Side-chain swaps in a nanobody against a DUF968 protein

The starting design is a 124-residue nanobody (VHH) that sits on its target, a DUF968 domain-containing protein from Flavobacteriaceae, mainly through CDR2 and CDR3. All structures and binding effects described here come from computation, not experiment.

Target sequence: MKEKRIQSRKHLEFVCSLDCCIKDISCQGPIQAHHLLKPWIGSRGMGMRADDRNAIPLCFYHHAQLHTKYGNEERFFERYFRSPDYGRKLAASLWKKNN

Starting design: QVQLVESGGGLVQAGGSLRLSCAASERISSLNLTGWFRQAPGKEREFVAAIIKLGDVTDYADSVKGRFTISRDNNKNTISLQMNSLKPEDTAVYYCAAGSLYTRIGVAERYDHWGQGTQVTVSS

Modelled complex:
């Protein structure tokens, strides 16, 4: 039995209202909702992003850095937090606080 | 200017437990980064634990993982450190601290406001 996918505009608006999860002196540009490539809940189908429960806030600079410099979420979070699963923990926590 | 006041220190036997509290002059929900550091006589101040506003994400020094728990209590307006399975090497003055950034939270320079500290002594 497949898990129910959750889409929530309210949750994405909440995520975009938060600080960049990196929040260091390099932060630049608007906050974007980044959907985790390795979700904490649910699954990704081919060509689909994780559902909205897997969204975290990244500013434009750090969001671009993730895709262009690292290409790998776990390396990105290991670099900043020495915790490759940091994004999954954060997304789960943000969903619980807002729902 | 944020003012931080620690309490709950004291003398305890090895293997025992103690709970530290940190009261803040502002609502703790407005503090981006809060944490605990400790300093034993003749040593540098060292990181113990931190919690960030974004998602209440926590981090701990390796020496205290599994024994210590940091938490925020918005109703009491306190940041707490639950210390279990205490060892003599945990003896130190414990400081509550607050800062504004979410990375390198184990570095004392990230913290702009400090309490005056509370003594914890663990006897063997």
């Amino acid at each position: 039995m497949k898990e129910k996918r959750i889409q929530s505009r309210k949750h994405l608006e909440f995520v975009c209202s938060l600080d960049c999860c990196i929040k260091d002196i390099s932060c630049q540009g608007p906050i974007q909702a980044h959907h985790l490539l390795k979700p904490w809940i649910g699954s990704r189908g081919m060509g689909m992003r994780a559902d909205d429960r897997n969204a975290i806030p990244l500013c434009f600079y750090h969001h671009a850095q993730l895709h262009t410099k690292y290409g790998n979420e776990e390396r990105f979070f290991e670099r900043y937090f020495r915790s490759p699963d940091y994004g999954r923990k954060l997304a789960a926590s943000l969903w619980k606080k807002n729902n | 200017q944020v003012q931080l006041v620690e309490s709950g220190g004291g003398l305890v036997q090895a293997g025992g437990s103690l709970r530290l509290s940190c009261a803040a002059s502002e609502r703790i929900s407005s503090l981006n980064l809060t944490g605990w550091f400790r300093q034993a006589p003749g040593k540098e101040r060292e990181f113990v634990a931190a919690i960030i506003k974004l998602g209440d994400v926590t981090d701990y020094a390796d020496s205290v993982k599994g024994r210590f728990t940091i938490s925020r209590d918005n109703n009491k307006n306190t940041i707490s450190l639950q210390m279990n399975s205490l060892k003599p090497e945990d003896t130190a003055v414990y400081y509550c601290a607050a800062g504004s950034l979410y990375t390198r939270i184990g570095v004392a320079e990230r913290y702009d406001h400090w309490g005056q500290g509370t003594q914890v002594t663990v006897s063997s």

Residues are numbered sequentially along each chain, not by an antibody scheme. The site combines a target loop, L18 to I25, with helical residues between R79 and K97. In CDR2, L54 nestles among target L18, C21, P57 and L90, and V57 rests on target Y86. The backbone of binder G55 hydrogen-bonds to target S93, and binder D56 forms a salt bridge with target K97.

In CDR3, L101 lies against target K23 and D24, and T103 against target I22, Y80 and F81. Between them, Y102 hydrogen-bonds to target D19, leans on C21 and K23, and pairs backbones with K23. Each design below is made from, and compared with, the parent sequence, meaning the best one found up to that point.

1. R104Y in the binder, compared with the parent sequence, produces looser predicted binding. The CDR3 arginine has no lasting hold on the target, whereas the tyrosine lies against target R79, hydrogen-bonds to it and pairs backbones with target Y80. Binder N32 also settles against target K23. These added contacts do not explain the loss, and the swap is set aside.

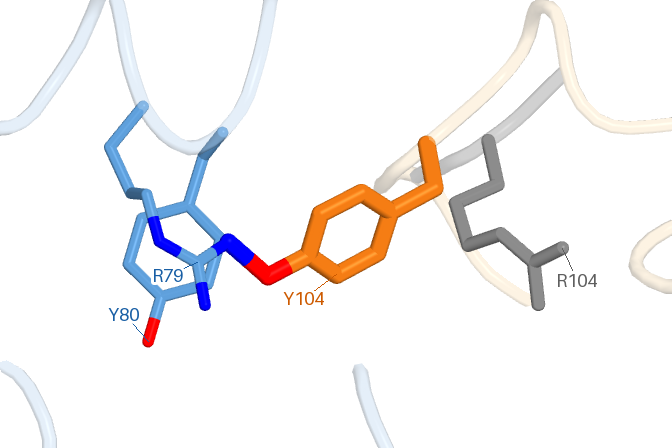
R104Y beside target R79 and Y80, with the old side chain in gray, the new one in orange and target residues in blue. These views use one predicted model apiece and draw its polar contacts as dashes; the text follows the consensus of the predictions, so the two can differ.

2. My read on G55E is a probable large loss in predicted affinity. The glycine's backbone hydrogen-bonds to target S93, but with glutamate the binder cannot be placed reliably. Glycine permits close approach and backbone angles that other residues resist, and CDR2 may need either property here. The parent stands.

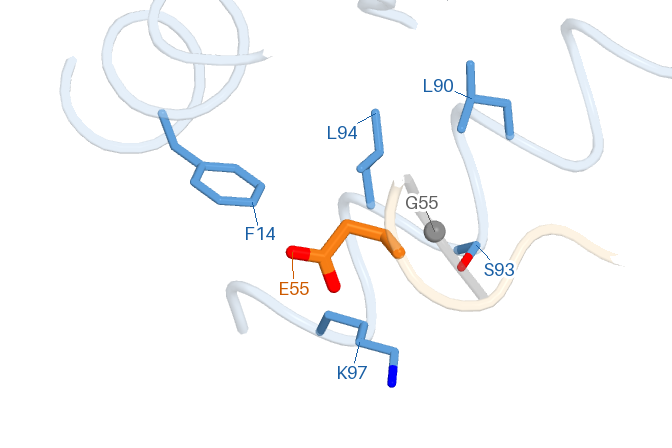
G55E among target F14, L90, S93, L94 and K97.

3. The variant with G55A, L101F, Y102E and T103M is predicted to underperform the parent sequence by a wide margin. No trustworthy binding arrangement emerges. Among the changes, Y102E puts a negative charge where tyrosine hydrogen-bonds to acidic target D19, and G55 is lost again. Either could hurt, but the swaps cannot be judged separately, and none is kept.

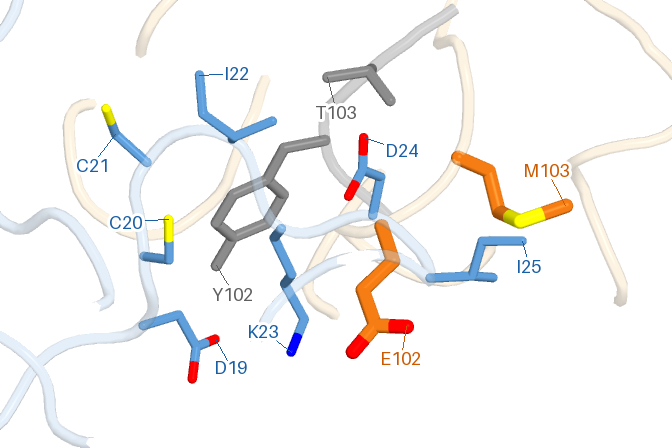
Y102E and T103M, overlaid on the parent's pose, along target residues D19 to I25.

4. Relative to the parent sequence, G55T, V57L, L101F and T103R together make a much poorer predicted binder. Its position on the target is uncertain. T103R brings a long, charged side chain to the largely nonpolar patch of target I22, Y80 and F81, a plausible mismatch, though losing the glycine could be enough by itself. The parent stays.

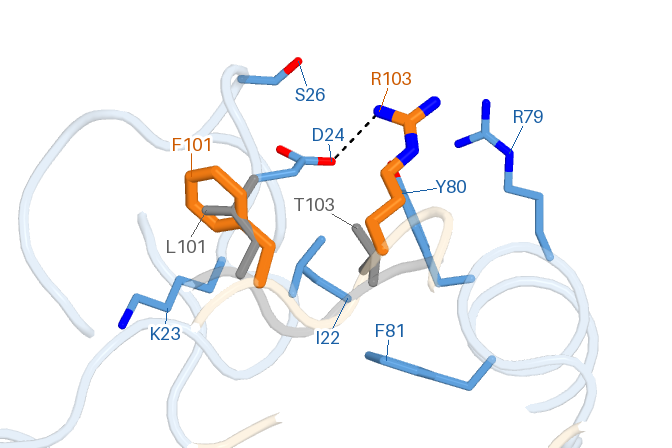
T103R and L101F near target I22, K23, D24, Y80 and F81.

5. In comparison to the parent sequence, the binder carrying L54F shows a large loss of computed affinity. The leucine fits among target L18, C21, P57 and L90, while the phenylalanine design finds no dependable placement. Both side chains are hydrophobic, so shape is the likely problem: a broad, rigid ring may not fit this hollow. Leucine is retained.

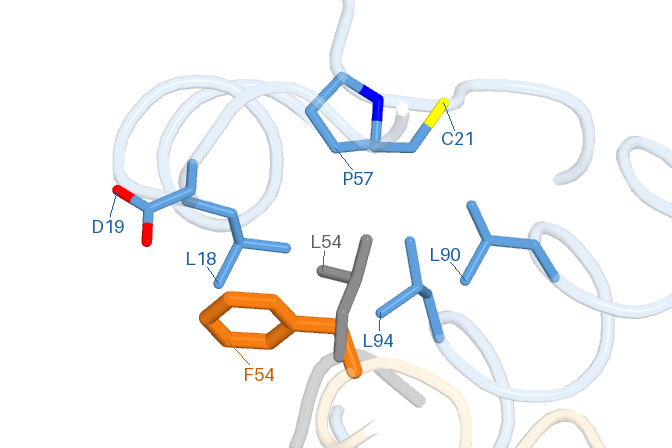
L54F among target L18, C21, P57, L90 and L94.

6. With Y102G in place, predicted binding is weaker than for the parent sequence. The hydrogen bond to target D19, the contacts with C21 and K23 and the backbone pairing all disappear, leaving a glycine that only grazes target F81. Elsewhere, binder I52 meets target F81 and Y86, binder V57 reaches target K89, and binder L54 leaves target P57. These shifts apparently cannot replace the tyrosine's grip on the loop, so Y102 stays.

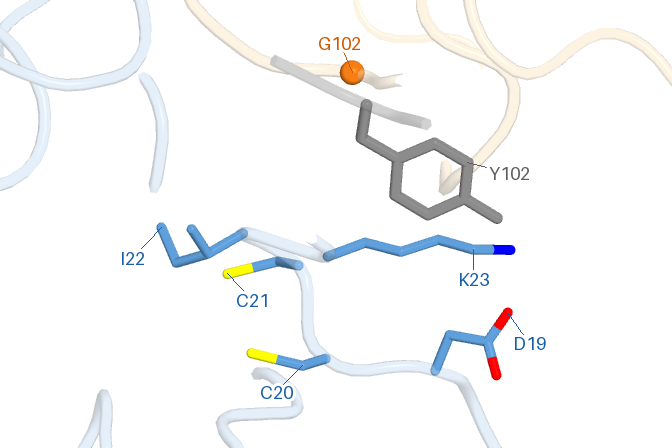
Y102G beside target residues D19 to K23.

7. N32D, compared with the parent sequence, produces roughly equivalent predicted binding. This CDR1 asparagine just brushes target D19 and K23. Aspartate forms a salt bridge with K23 but also sits close to the like charge of D19. Attraction and repulsion plausibly cancel, and the swap is not adopted.

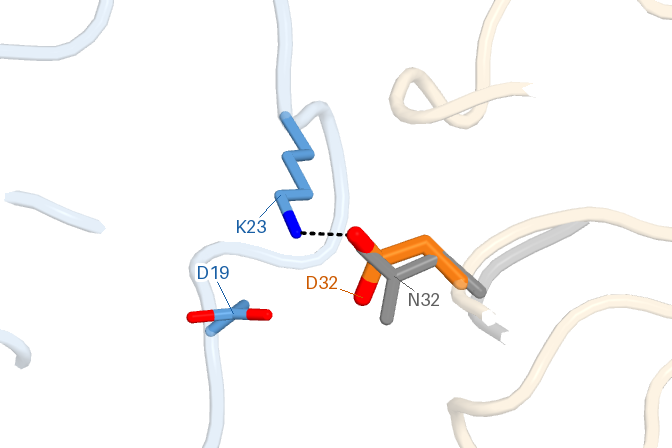
N32D next to target D19 and K23.

8. For G55L, I read the prediction as a probable steep drop in affinity. The parent's backbone bond to target S93 gives way to a complex with no reliable geometry. A nonpolar side chain thus fares as badly as glutamate, which suggests that the difficulty is bulk or backbone shape more than charge. Glycine remains.

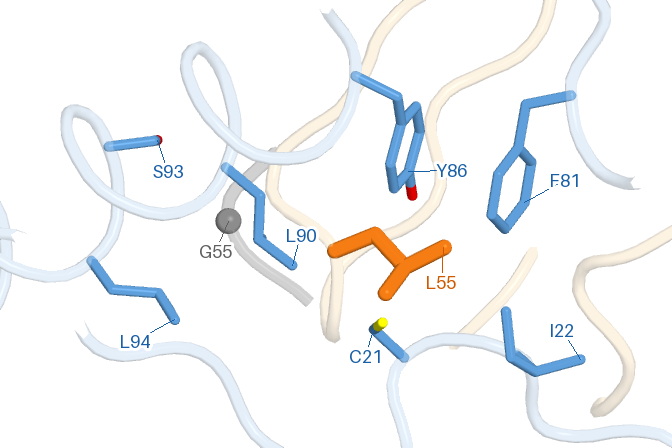
G55L, overlaid on the parent's pose, near target F81, Y86, L90, S93 and L94.

9. The L101Y variant's predicted binding outperforms the parent sequence. Leucine touches target K23 and D24, while tyrosine lies across D24 and I25, and binder N32 now rests on target K23. The ring probably covers more of this loop, and its polar tip suits a surface that mixes charged and nonpolar groups. This design becomes the parent sequence.

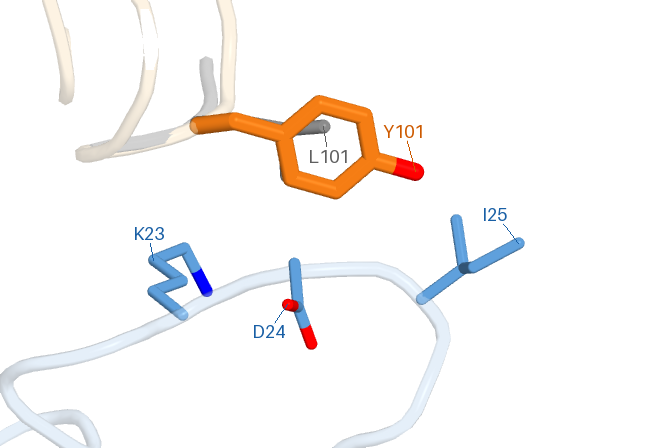
L101Y against target K23, D24 and I25.

10. Relative to the parent sequence, K53N, G55R, Y101W and T103I are expected to make a far poorer binder. No credible pose is found. Binder K53 has only a glancing contact with target D19 to lose, but the other swaps disturb the contacts with target S93, the D24 and I25 stretch, and the patch around Y80. Replacing G55 could account for the result, so we learn little about the rest. All are dropped.

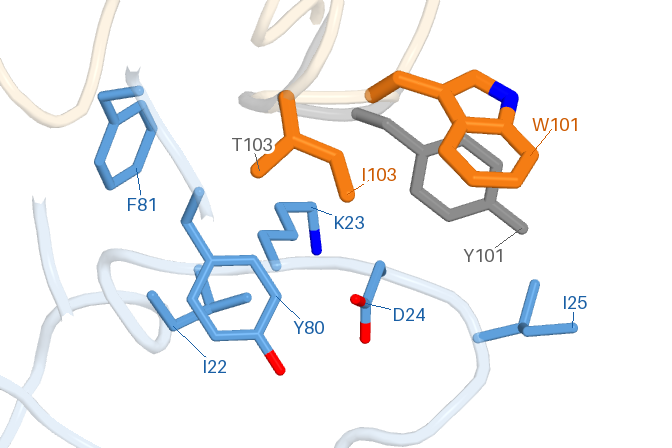
Y101W and T103I, overlaid on the parent's pose, near target I22 to I25, Y80 and F81.

11. The binder carrying N32S, I52M, K53R and V57T shows a loss of predicted affinity against the parent sequence. S32 hydrogen-bonds to target K23, and M52, like the isoleucine, only skims target Y86. R53 gains a salt bridge with target D19 but approaches the positive K23, while T57 trades valine's firm contact with target Y86 for light touches on Y86 and L90. Repulsion and looser nonpolar contact may outweigh the new bonds, though no swap is isolated. The parent is unchanged.

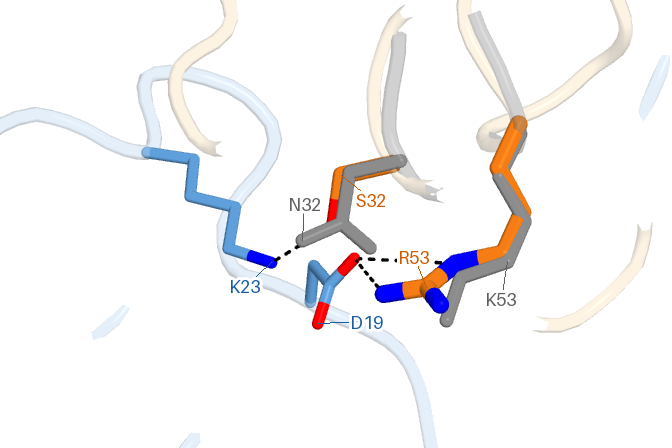
N32S and K53R beside target D19 and K23.

12. With T103A, R104Y, I105P and V107R in place, predicted binding is much stronger than for the parent sequence. A103 pairs backbones with target I22 and touches I22, D24 and Y80, giving up the threonine's contact with F81. P105 now meets target F81, where isoleucine had no stable contact. Y104 hydrogen-bonds to target R79 and both leans on Y80 and pairs backbones with it. Binder position 107 stays clear of the target.

In CDR2, I52 gains contact with target F81 and Y86 and V57 with target L90, while L54 leaves target P57. R104Y alone was unfavorable in design 1, so context seems to matter: smaller neighbors may let CDR3 settle closer. Credit belongs to the group, and all four swaps enter the new parent sequence.

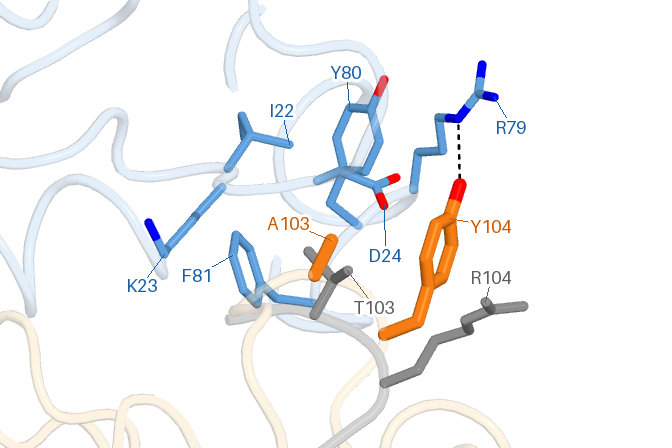
T103A and R104Y between target I22 to D24 and R79 to F81.

13. P105V, compared with the parent sequence, produces much looser predicted binding. Valine loses the proline's contact with target F81, and new contacts from binder V57 to target K89 and binder D59 to target R82 do not compensate. A side chain that branches next to the backbone may suit this stretch of CDR3 poorly. Proline is kept.

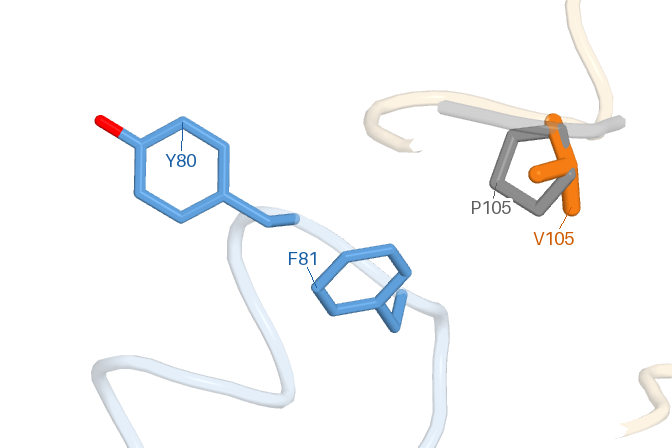
P105V near target Y80 and F81.

14. My read on S30N, A103S, P105I and R110F is a probable loss in predicted affinity. Binder position 30 stays off the target. S103 keeps the backbone pairing with target I22 and adds a hydrogen bond to that backbone, but I105 only brushes target Y80 and F81, and F110 forfeits the arginine's salt bridge with target D24. Binder Y102 loses its hold on target D19 and F81, and binder Y104 its bond to target R79. New contacts from binder F47 to target R82, and from binder V57 and T58 to target K89, seem not to repay these losses. The set is discarded.

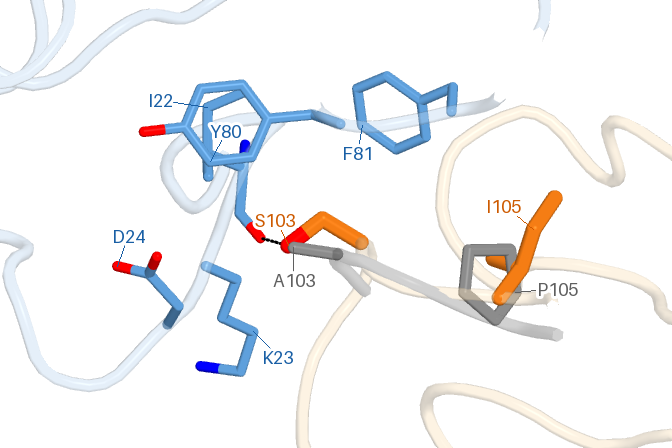
A103S and P105I near target I22, K23, D24, Y80 and F81.

15. The variant with Y102T, A103L, Y104R and P105K is predicted to fall far short of the parent sequence. It has no well-defined placement. The swaps rewrite the CDR3 segment that bridges the target loop and target R79 to F81, removing both of its tyrosines and adding positive charge near R79. Any of this could be responsible, and the parent stands.

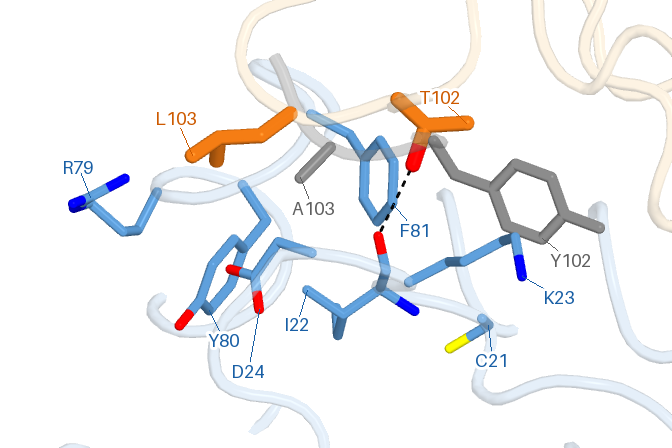
Y102T and A103L between target C21 to D24 and R79 to F81.

16. Relative to the parent sequence, L54M, V57T, Y104F and P105E make a far weaker predicted binder. The model cannot settle on a pose. Both CDR2 swaps alter nonpolar contacts around target L90, F104 lacks the hydroxyl for bonding to target R79, and E105 puts a charge where proline meets target F81. The effects cannot be separated, and nothing carries forward.

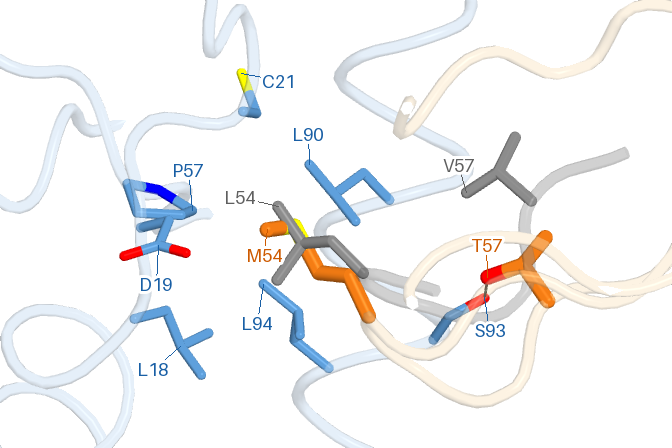
L54M and V57T near target L18, C21, P57, L90 and L94.

17. In comparison to the parent sequence, the binder carrying I52Y, Y101K, P105Y and R110K shows a sharp loss of computed affinity. How it would sit is unresolved. Binder positions 52 and 105 both touch target F81, so tyrosines there may crowd the interface. The lysines could in principle pair with target D24, but K101 gives up the ring that covers target K23 to I25. No single cause is established, and the parent stays.

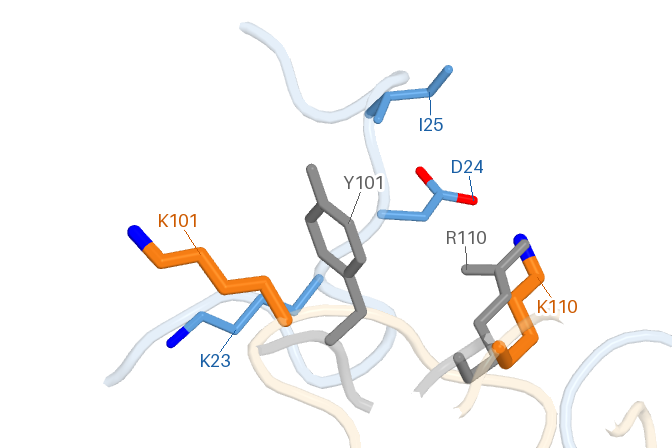
Y101K and R110K near target K23, D24 and I25.

18. With G55L in the current parent sequence, predicted binding is much weaker. This time the contacts can be read: leucine presses against target S93 and K97, and the backbone hydrogen bond to S93 is gone. Binder D56 loses its salt bridge with target K97, and binder L54 its contact with target L18. The side chain appears to wedge CDR2 out of position, even with the remodelled CDR3. Glycine is retained.

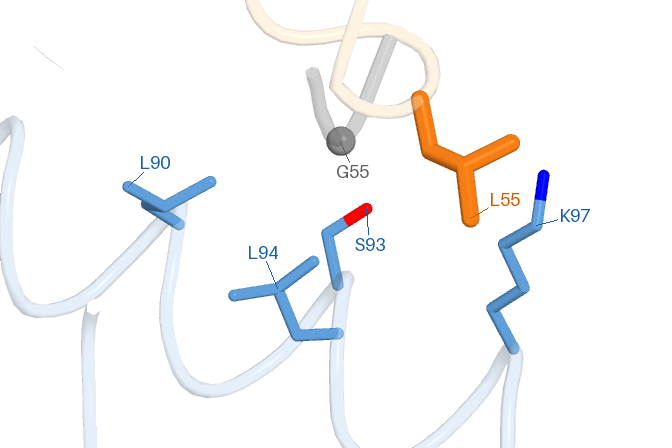
G55L beside target L90, S93, L94 and K97.

19. P105A, compared with the parent sequence, produces about equivalent predicted binding. Alanine gives up the contact with target F81 and only grazes Y80, while binder V57 picks up target K89. Neither proline's ring nor its F81 contact therefore seems essential. Set beside P105V, this suggests that the position prefers a compact residue without a branch next to the backbone. The parent is kept.

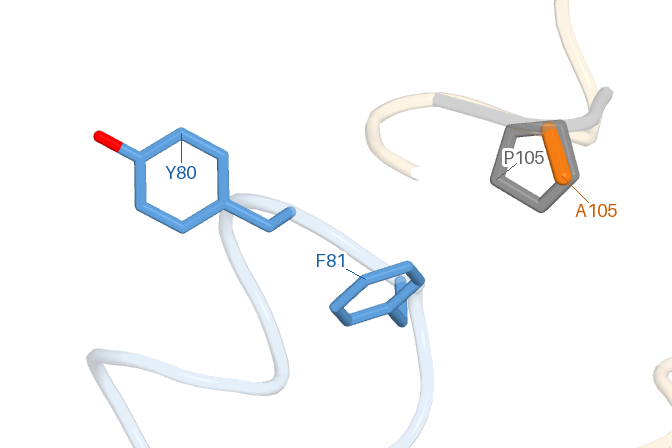
P105A near target Y80 and F81.

The best sequence overall is design 12, which carries L101Y, T103A, R104Y, I105P and V107R. It is predicted to bind far better than the starting design, and its interface is modelled with confidence.

Final design: QVQLVESGGGLVQAGGSLRLSCAASERISSLNLTGWFRQAPGKEREFVAAIIKLGDVTDYADSVKGRFTISRDNNKNTISLQMNSLKPEDTAVYYCAAGSYYAYPGRAERYDHWGQGTQVTVSS

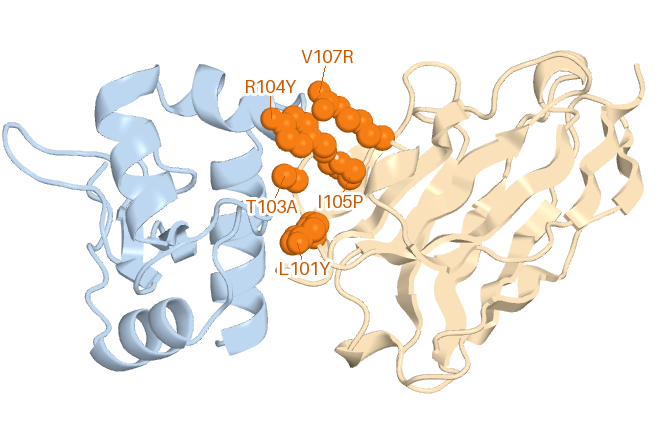
The whole final complex, with the target in pale blue, the binder in pale orange and the side chains that differ from the start as orange spheres.

What does this target want from a binder? In CDR2, the predictions favor leucine at 54, against target L18, C21 and L90, and glycine at 55, close to target S93. Every design that replaces this glycine fares much worse. Around them, the favored design has nonpolar I52 and V57 on target F81, Y86 and L90, and acidic D56 paired with target K97.

In CDR3, the predictions favor tyrosine at 101, over target K23 to I25, and at 102, bonded to target D19 and K23. They favor A103, Y104 and P105 as a group, which pairs backbones with target I22 and Y80 and reaches R79, with alanine serving about as well at 105. Binder R110 supplies a salt bridge to target D24, though its contribution is never tested alone.

The predictions argue against a side chain at binder position 55, phenylalanine at 54, stripping the ring from 102, valine at 105, and introducing Y104 without its accompanying swaps. New charges facing target D19 and K23 bring no predicted gain in these designs, probably because a group that attracts one of that pair tends to repel the other.